Reading a minibinder's interface, substitution by substitution

The target is a bacterial carboxyltransferase domain-containing protein.

Target sequence: MLHVLPGPRDDWFTADALHTLLTEPYTVTPDSDRVGMRLDGPALERARSGELPSEGMVGGALQVPPTGRPILFLADHPVTGGYPVIAVVRREDLGAAAQARPGDALHFRLA

Starting binder sequence: SHKALADSFASDVTAEVKDPKKARKKMRKFLEKNAGELKKSAKFREFLLSSFRKKLAAAVKKAGLSKEEEDRYLEYHEVWLAYYAGV

Computed backbone of the complex, before any changes:
Amino acid sequence: MLHVLPGPRDDWFTADALHTLLTEPYTVTPDSDRVGMRLDGPALERARSGELPSEGMVGGALQVPPTGRPILFLADHPVTGGYPVIAVVRREDLGAAAQARPGDALHFRLA
Amino acid sequence: SHKALADSFASDVTAEVKDPKKARKKMRKFLEKNAGELKKSAKFREFLLSSFRKKLAAAVKKAGLSKEEEDRYLEYHEVWLAYYAGV
């Protein structure tokens, strides 16, 4: 169980997308690395189209590319990213998140 | 001035301390508008953090909110500031 804060671009997602993130398991995929964990699960639908300027990235960010599959960024994350961040894992839970392995199911809950 | 902007931000956002959705909307609007200056000026970021922490503590006490609710707002503000300022 990982607690999240609303992301700085959660306004780019449908209400159903936020609900899905908070209610469905997301499985860590084998193509994850130290930069971020690529998660498999129901796609997170955008409410907005268009391009987002390159913005800062933070540890714990759940970034959502056009595929709708979130990437959970960790301590070695890039300085910037170009896709909207729907939620951010609480600082206190980052250690537990970093211990997840391919095949593990992650569950998110609003803090 | 950056100090005056930081003070205004802190007052505007913490006025909504009981309505997190509205507080977030105000925070996003300010951080988006000022992202360029926040990236360029560490002192502006310092003013923003210190003003928000101070006003938030008073607002939380007045509204009867918990320390945990205060800590969530602080982490929220720090995370979103880092995101928009790119630091």
């Amino acid at each position: 169980m990982l607690h999240v804060l609303p992301g700085p671009r959660d306004d780019w997602f449908t209400a159903d997308a936020l609900h899905t993130l908070l209610t469905e398991p997301y499985t860590v995929t084998p193509d994850s690395d130290r930069v971020g964990m690529r998660l498999d699960g129901p796609a997170l639908e955008r409410a907005r189209s268009g391009e987002l300027p390159s913005e800062g990235m933070v540890g714990g960010a759940l970034q959502v590319p056009p595929t709708g599959r979130p990437i959970l960024f960790l301590a070695d994350h890039p300085v910037t990213g170009g896709y909207p961040v729907i939620a951010v894992v609480r600082r206190e839970d980052l250690g537990a998140a970093a211990q997840a392995r391919p095949g593990d199911a992650l569950h998110f809950r609003l803090a | 001035s950056h100090k005056a902007l930081a003070d205004s931000f802190a007052s505007d956002v913490t006025a909504e301390v009981k309505d997190p959705k509205k507080a977030r909307k105000k925070m996003r609007k300010f951080l988006e508008k000022n992202a360029g200056e926040l990236k360029k000026s560490a002192k502006f970021r310092e003013f923003l953090l210190s003003s928000f922490r101070k006003k938030l503590a008073a607002a939380v006490k007045k509204a009867g909110l918990s320390k945990e609710e205060e800590d969530r707002y602080l982490e929220y503000h720090e995370v979103w500031l880092a995101y928009y300022a790119g630091v």

Every structure and outcome here comes from computer prediction, with nothing measured in a lab.

1. The starting binder is the first template, the best design so far against which a mutant is judged. Y84F removes the hydroxyl from a tyrosine on binder helix 4 that rests against target P8 and R9 and hydrogen-bonds to the P8 backbone. The mutant scores level with the template and is not kept. Phenylalanine touches the same residues without the hydrogen bond, while binder R72 gains one to the backbone of target A111. The hydroxyl appears dispensable.

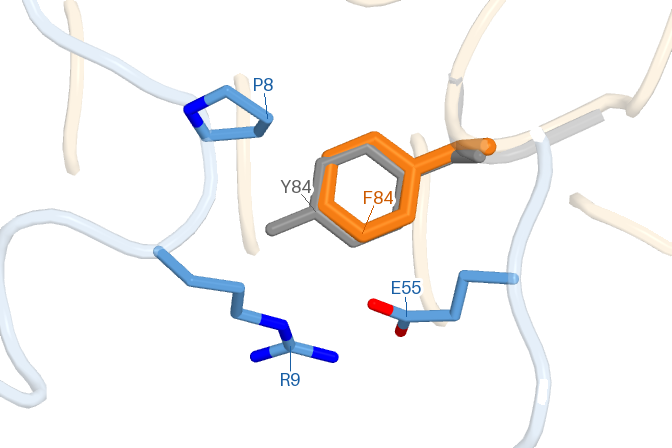
Y84F beside target P8, R9 and E55, with the old side chain in gray, the new one in orange and target residues in blue. These views use one predicted model apiece and draw its polar contacts as dashes; the discussion ignores those that don't recur across predictions.

2. Y84T replaces the same tyrosine, whose ring lies against target P8 and R9, with a small polar residue. Predicted binding is weaker, so the template stands. Threonine makes no lasting contact with the target, and binder W80 loses touch with target G7. What probably matters at position 84 is nonpolar surface that reaches this target loop.

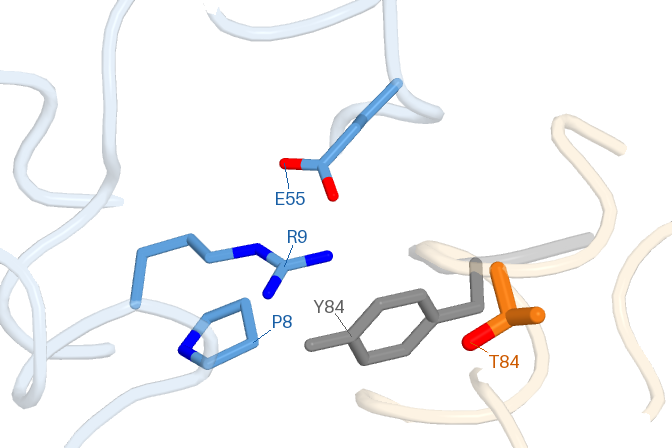
Y84T with target P8, R9 and E55.

3. Y83V alters the neighboring tyrosine, which touches target P8, R9, E55, G56 and V85, hydrogen-bonds to E55 and shares a backbone hydrogen bond with G56. The ranking is essentially unchanged, and the template stays. Valine keeps the backbone bond and meets target P8, E55 and V58. A compact hydrophobic group can apparently stand in for the ring and its hydroxyl.

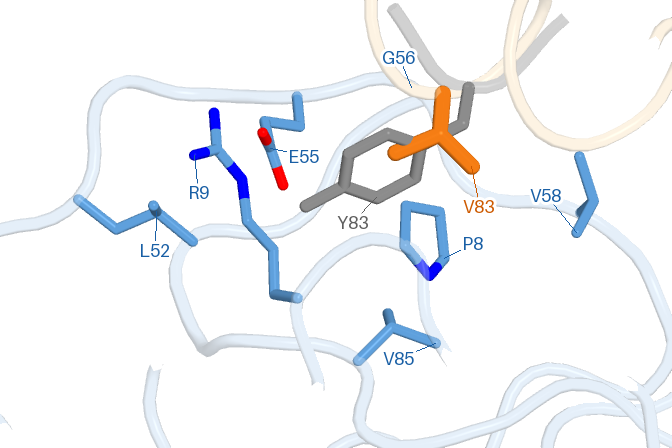
Y83V among target P8, R9, E55, G56, V58 and V85.

4. A82G+Y83F trims a helix 4 alanine that grazes target G56 and V58, and removes the tyrosine hydroxyl that bonds to target E55. The pair ranks worse and is dropped. G82 only brushes G56, while F83 contacts target P8, G56, M57, V58, V85 and V88. Glycine may loosen the helix, or the ring may sit less comfortably, but the two effects cannot be separated.

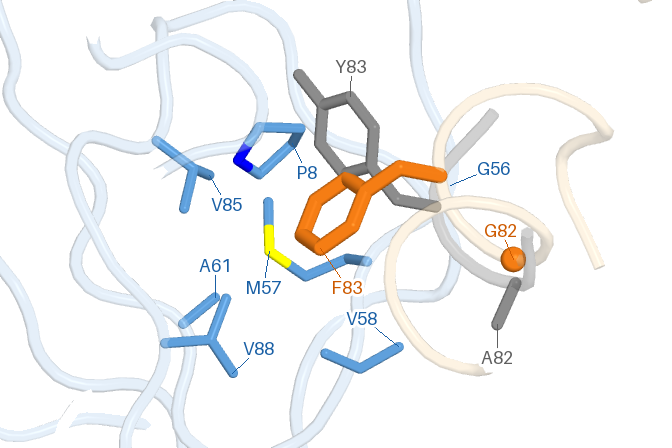
A82G+Y83F with target P8, G56, M57, V58, V85 and V88.

5. R28M+G86T changes helix 2 and a binder loop. R28 forms salt bridges with target D10 and D11 and a hydrogen bond to the P8 backbone, whereas G86 scarcely reaches target G56. Predicted affinity falls sharply, and neither substitution is kept. M28 only skims target P8, T86 settles against G56, and binder W80 and Y84 lose some of their hold on target G7 to R9. Losing the arginine's charge is a plausible cause, though this mutant does not isolate it.

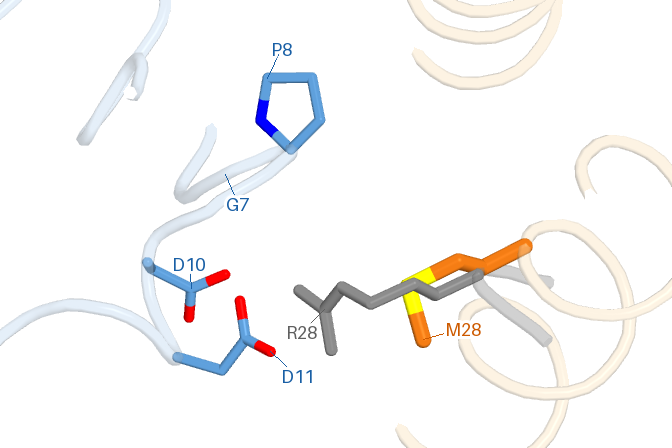
R28M near target G7, P8, D10 and D11.

6. Y83I puts a branched aliphatic residue in place of the tyrosine that spans target P8, R9, E55, G56 and V85. This mutant scores above the template and replaces it. Isoleucine touches target P8, E55 and V58 and preserves the backbone bond to G56. Binder R72 now reaches target L5, and binder Y84 loses its hydrogen bond. Valine has the same partners, so the contacts alone do not explain the gain; the extra carbon may fill the space more snugly.

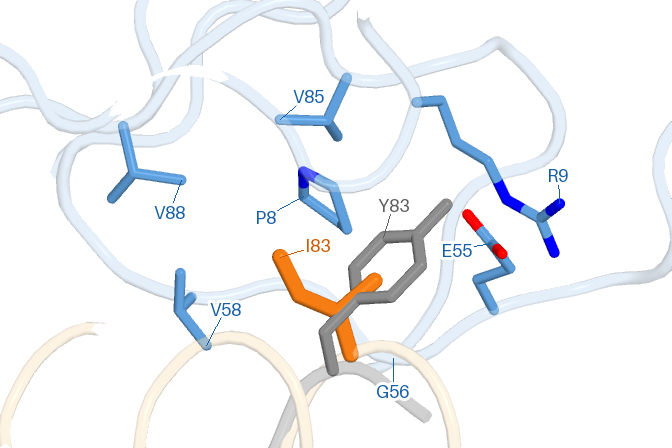
Y83I among target P8, R9, E55, G56, V58 and V85.

7. R28F swaps the arginine that pairs with target D10 and D11 for an aromatic ring. The substitution is predicted to impair binding and is left behind. F28 lies against target G7 and P8, and binder Y76 and W80 gain hydrogen bonds to the target backbone. However, the aspartate salt bridges vanish, as does the one between binder E32 and target R9. The new contacts seem unable to repay the lost charge pairing.

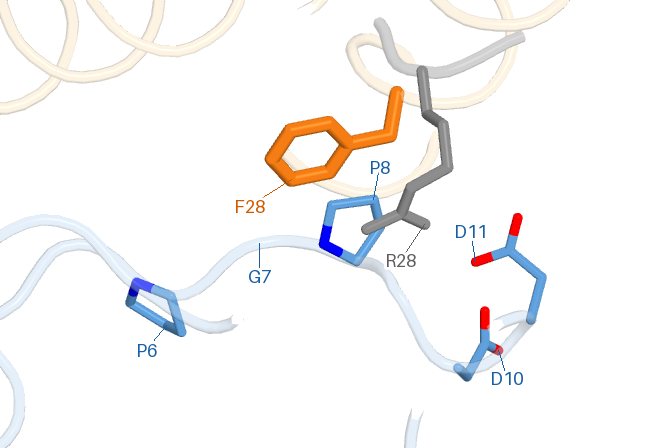
R28F with target P6, G7, P8, D10 and D11.

8. Y84W enlarges the ring that sits against target P8 and R9. The mutant scores below the template, so tyrosine stays. Tryptophan has the same partners, but the salt bridge from binder E32 to target R9 disappears. The bulkier ring may disturb how R9 is positioned, which is a reason to inspect a substitution's neighbors too.

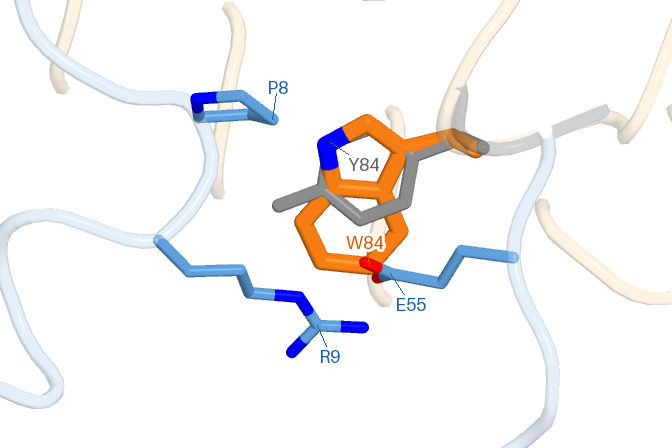
Y84W beside target P8, R9 and E55.

9. E78H replaces a helix 4 glutamate that forms a salt bridge with target R91. Predicted affinity holds about steady, and the template is unchanged. Histidine finds no consistent partner on the target, so the bridge seems to contribute little. That is common when a charge pair must compete with surrounding water.

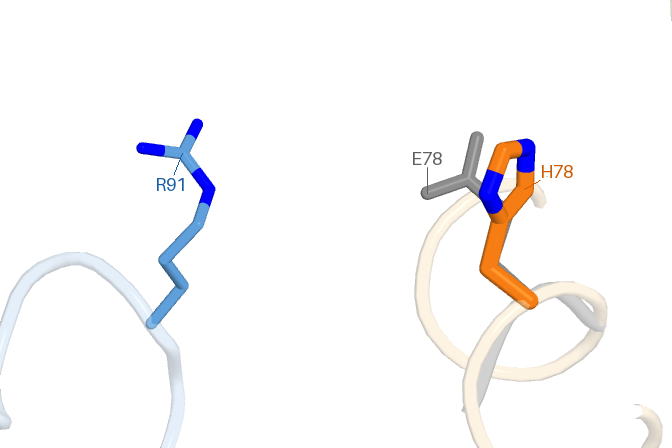
E78H and target R91.

10. R72I+Y84F makes two substitutions on helix 4. R72 touches target L5 and A111 and lies near the positive charge of target R90, while Y84 rests on target P8 and R9. Predicted binding is stronger, and both join Y83I in the template. I72 keeps the A111 contact, F84 keeps the tyrosine's partners, and binder E32 closes in on target R9. Relief of repulsion from R90 is a likely explanation, since Y84F alone is neutral in mutant 1, although that comparison uses a different template.

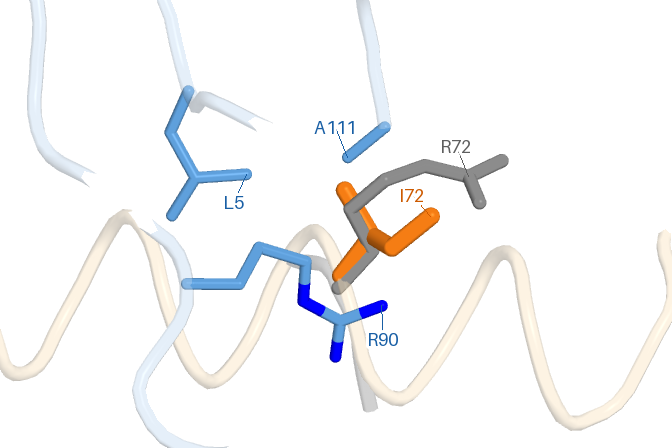
R72I with target L5, R90 and A111.

11. E32R reverses the charge of a helix 2 residue that lies against target R9 and forms a salt bridge with it. The mutant ranks far worse and is discarded. R32 finds a salt bridge to target D11 but also brings a positive charge close to R9. Turning attraction into repulsion probably outweighs the new pairing.

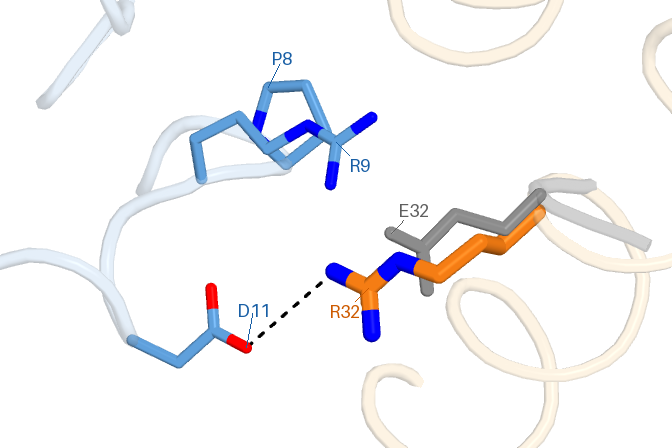
E32R near target P8, R9 and D11.

12. E32G removes the side chain of that same glutamate, the partner of target R9. Predicted affinity falls steeply, and E32 remains. Glycine has no stable contact with the target. Because no positive charge is added this time, the result suggests that the salt bridge itself is valuable, although glycine may also destabilize helix 2.

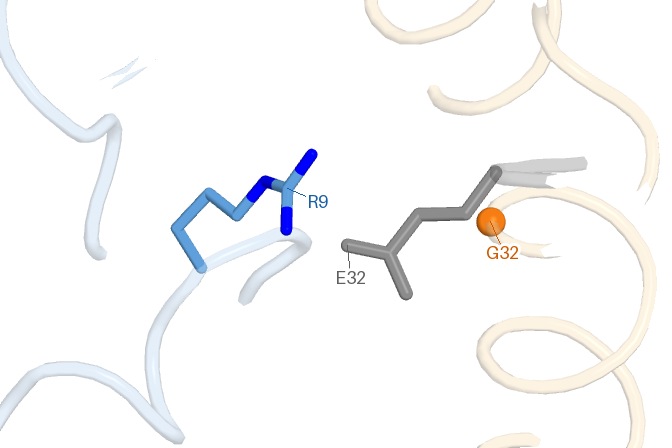
E32G and target R9.

13. F84V exchanges the ring lying on target P8 and R9 for a small branched side chain. The two designs rank about equally, and the template keeps phenylalanine. Valine lets go of R9 but still touches P8. Threonine, similar in size but polar, loses that contact on the starting template, so a hydrophobic touch on the proline may be all this position needs.

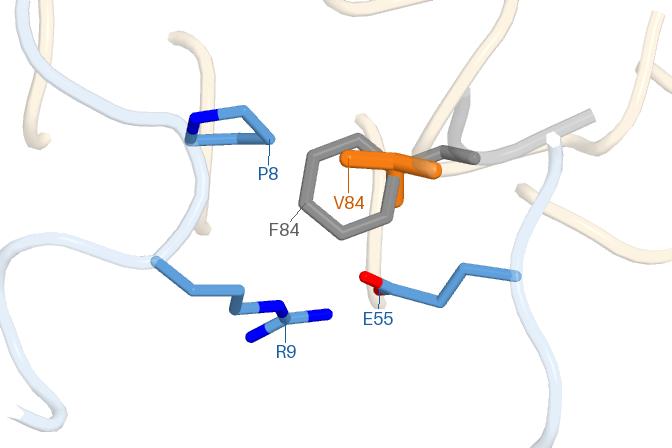
F84V beside target P8, R9 and E55.

14. V79M lengthens a helix 4 side chain that sits against target V88. The mutant scores far below the template and is not carried forward. Methionine reaches target V58 as well as V88, so no lost contact accounts for the drop. Perhaps a long, flexible chain fits poorly in a space suited to valine.

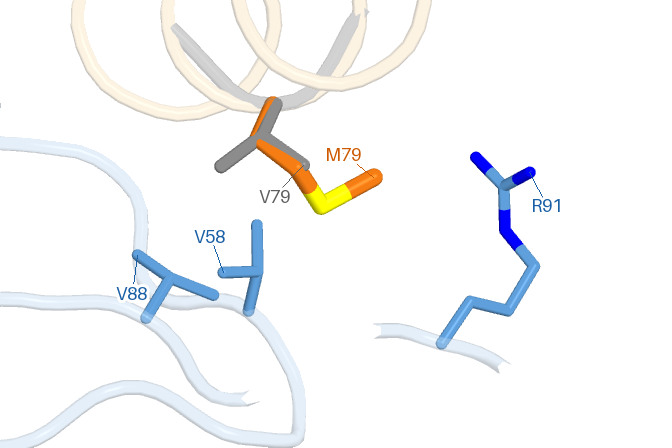
V79M with target V58, V88 and R91.

15. R28I places a branched hydrophobic residue where arginine engages target D10, D11 and the P8 backbone. Predicted binding is much weaker, so R28 stays. Isoleucine touches only P8, and binder E32 no longer nestles against target R9. Together with the methionine and phenylalanine mutants, this points to a need for positive charge opposite the target's aspartates.

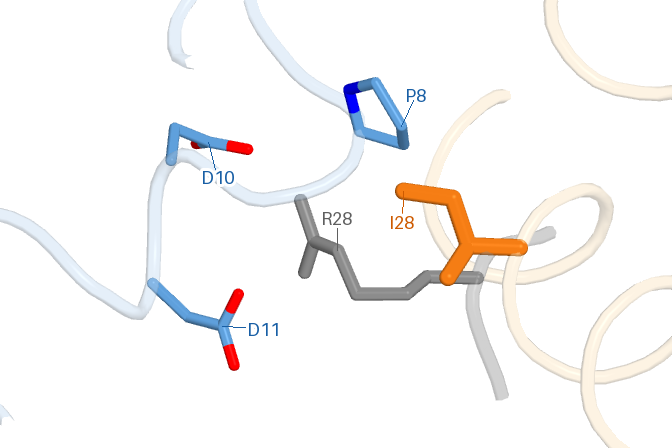
R28I near target P8, D10 and D11.

16. E75Y+Y76F alters adjacent residues on helix 4. E75 touches target L5, forms a salt bridge with R90 and hydrogen-bonds to the R91 backbone, while Y76 leans on target L5 and P6. The pair is predicted to impair binding severely and is set aside. Y75 retains a bond to the R91 backbone but has no salt bridge, F76 touches only L5, and binder I72 leaves target A111. The lost pairing with R90 is a reasonable suspect, but neither substitution is tested alone.

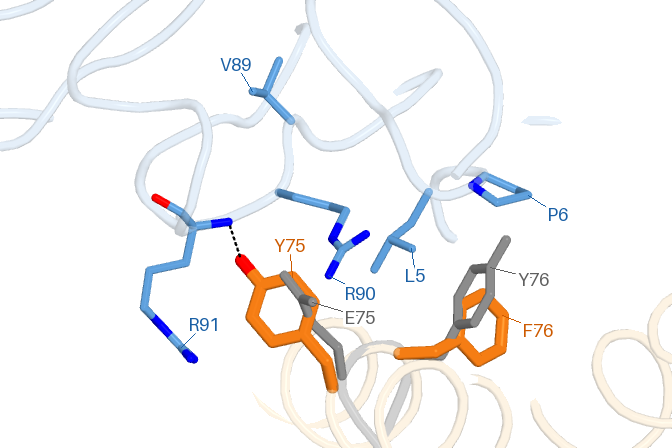
E75Y+Y76F with target L5, P6, V89, R90 and R91.

17. Y76L trades the tyrosine on target L5 and P6 for a smaller aliphatic residue. Predicted affinity rises, and the mutant becomes the template. Leucine itself only grazes L5 and P6, but binder R24 and W80 now contact P6, and W80 hydrogen-bonds to its backbone. The benefit may be indirect, with less bulk at position 76 letting other side chains settle onto the target.

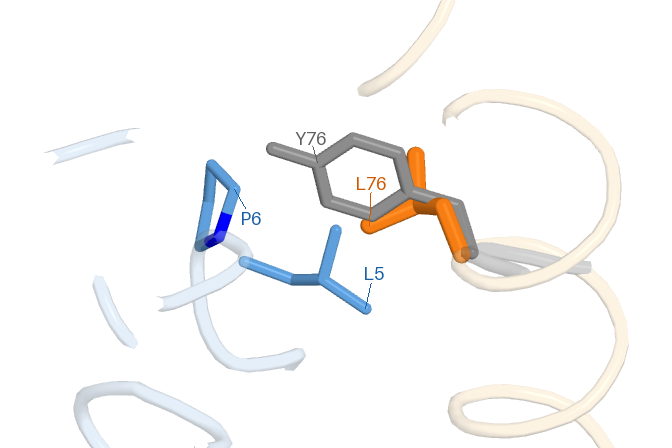
Y76L beside target L5 and P6.

18. L76H+A82H puts histidines at two lightly engaged helix 4 positions: L76 brushes target L5 and P6, and A82 brushes target G56 and V58. The mutant ranks much worse, leaving the template as it is. H76 rests on P6, H82 remains marginal, and binder I83 no longer fits closely against target G56. Polar rings may be unwelcome beside these largely nonpolar residues, though either substitution could be responsible.

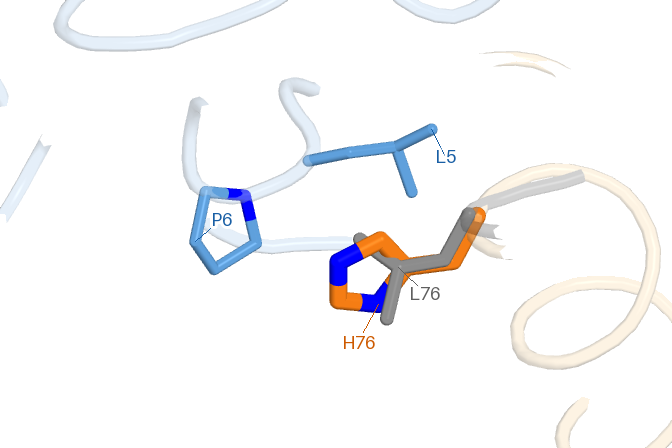
L76H beside target L5 and P6.

19. I83L moves the branch point of the side chain that contacts target P8, E55, G56 and V58. Predicted binding is weaker, and isoleucine is retained. Leucine keeps P8, V58 and the backbone bond to G56 and adds target M57, but gives up close contact with E55 and G56. Since the two residues are isomers, shape is the likely difference.

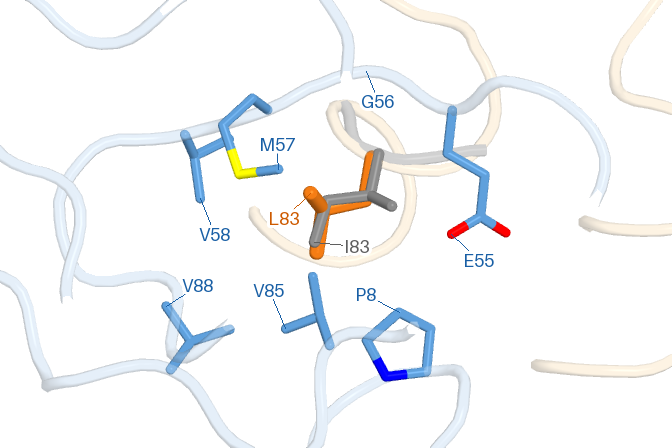
I83L among target P8, E55, G56, M57 and V58.

The best design overall is mutant 17, which carries R72I+Y76L+Y83I+Y84F. It ranks far better than the starting binder, and its interface is predicted with confidence.

Final binder sequence: SHKALADSFASDVTAEVKDPKKARKKMRKFLEKNAGELKKSAKFREFLLSSFRKKLAAAVKKAGLSKEEEDIYLELHEVWLAIFAGV

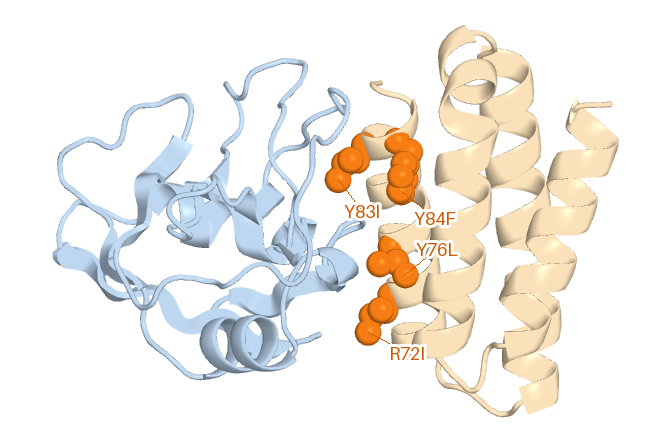
The whole final complex, with the target in pale blue, the binder in pale orange and the side chains that differ from the start as orange spheres.

Against this target, the predictions favor a binder with matched charges on helix 2 and well-fitted hydrophobic residues on helix 4. On helix 2, they call for arginine at 28, facing target D10 and D11, and glutamate at 32, facing target R9. Near target R90, they appear to prefer glutamate at 75 and an uncharged residue such as isoleucine at 72, although both readings rest on double mutants. The salt bridge from binder E78 looks optional.

Among the binder's hydrophobic positions, fit seems to count for more than size. The predictions favor leucine at 76, valine at 79 against target V88, and isoleucine at 83 between target P8 and the loop from E55 to V58. Position 84 accepts tyrosine, phenylalanine or valine against target P8. Binder W80 lies along target P6 to P8 and is never substituted, so its importance is inferred only from its contacts.

The predictions argue against hydrophobic replacements at binder position 28, arginine or glycine at 32, methionine at 79, leucine at 83, and threonine or tryptophan at 84. Alanine is the cautious choice at 82, since both double mutants that change it score below their templates.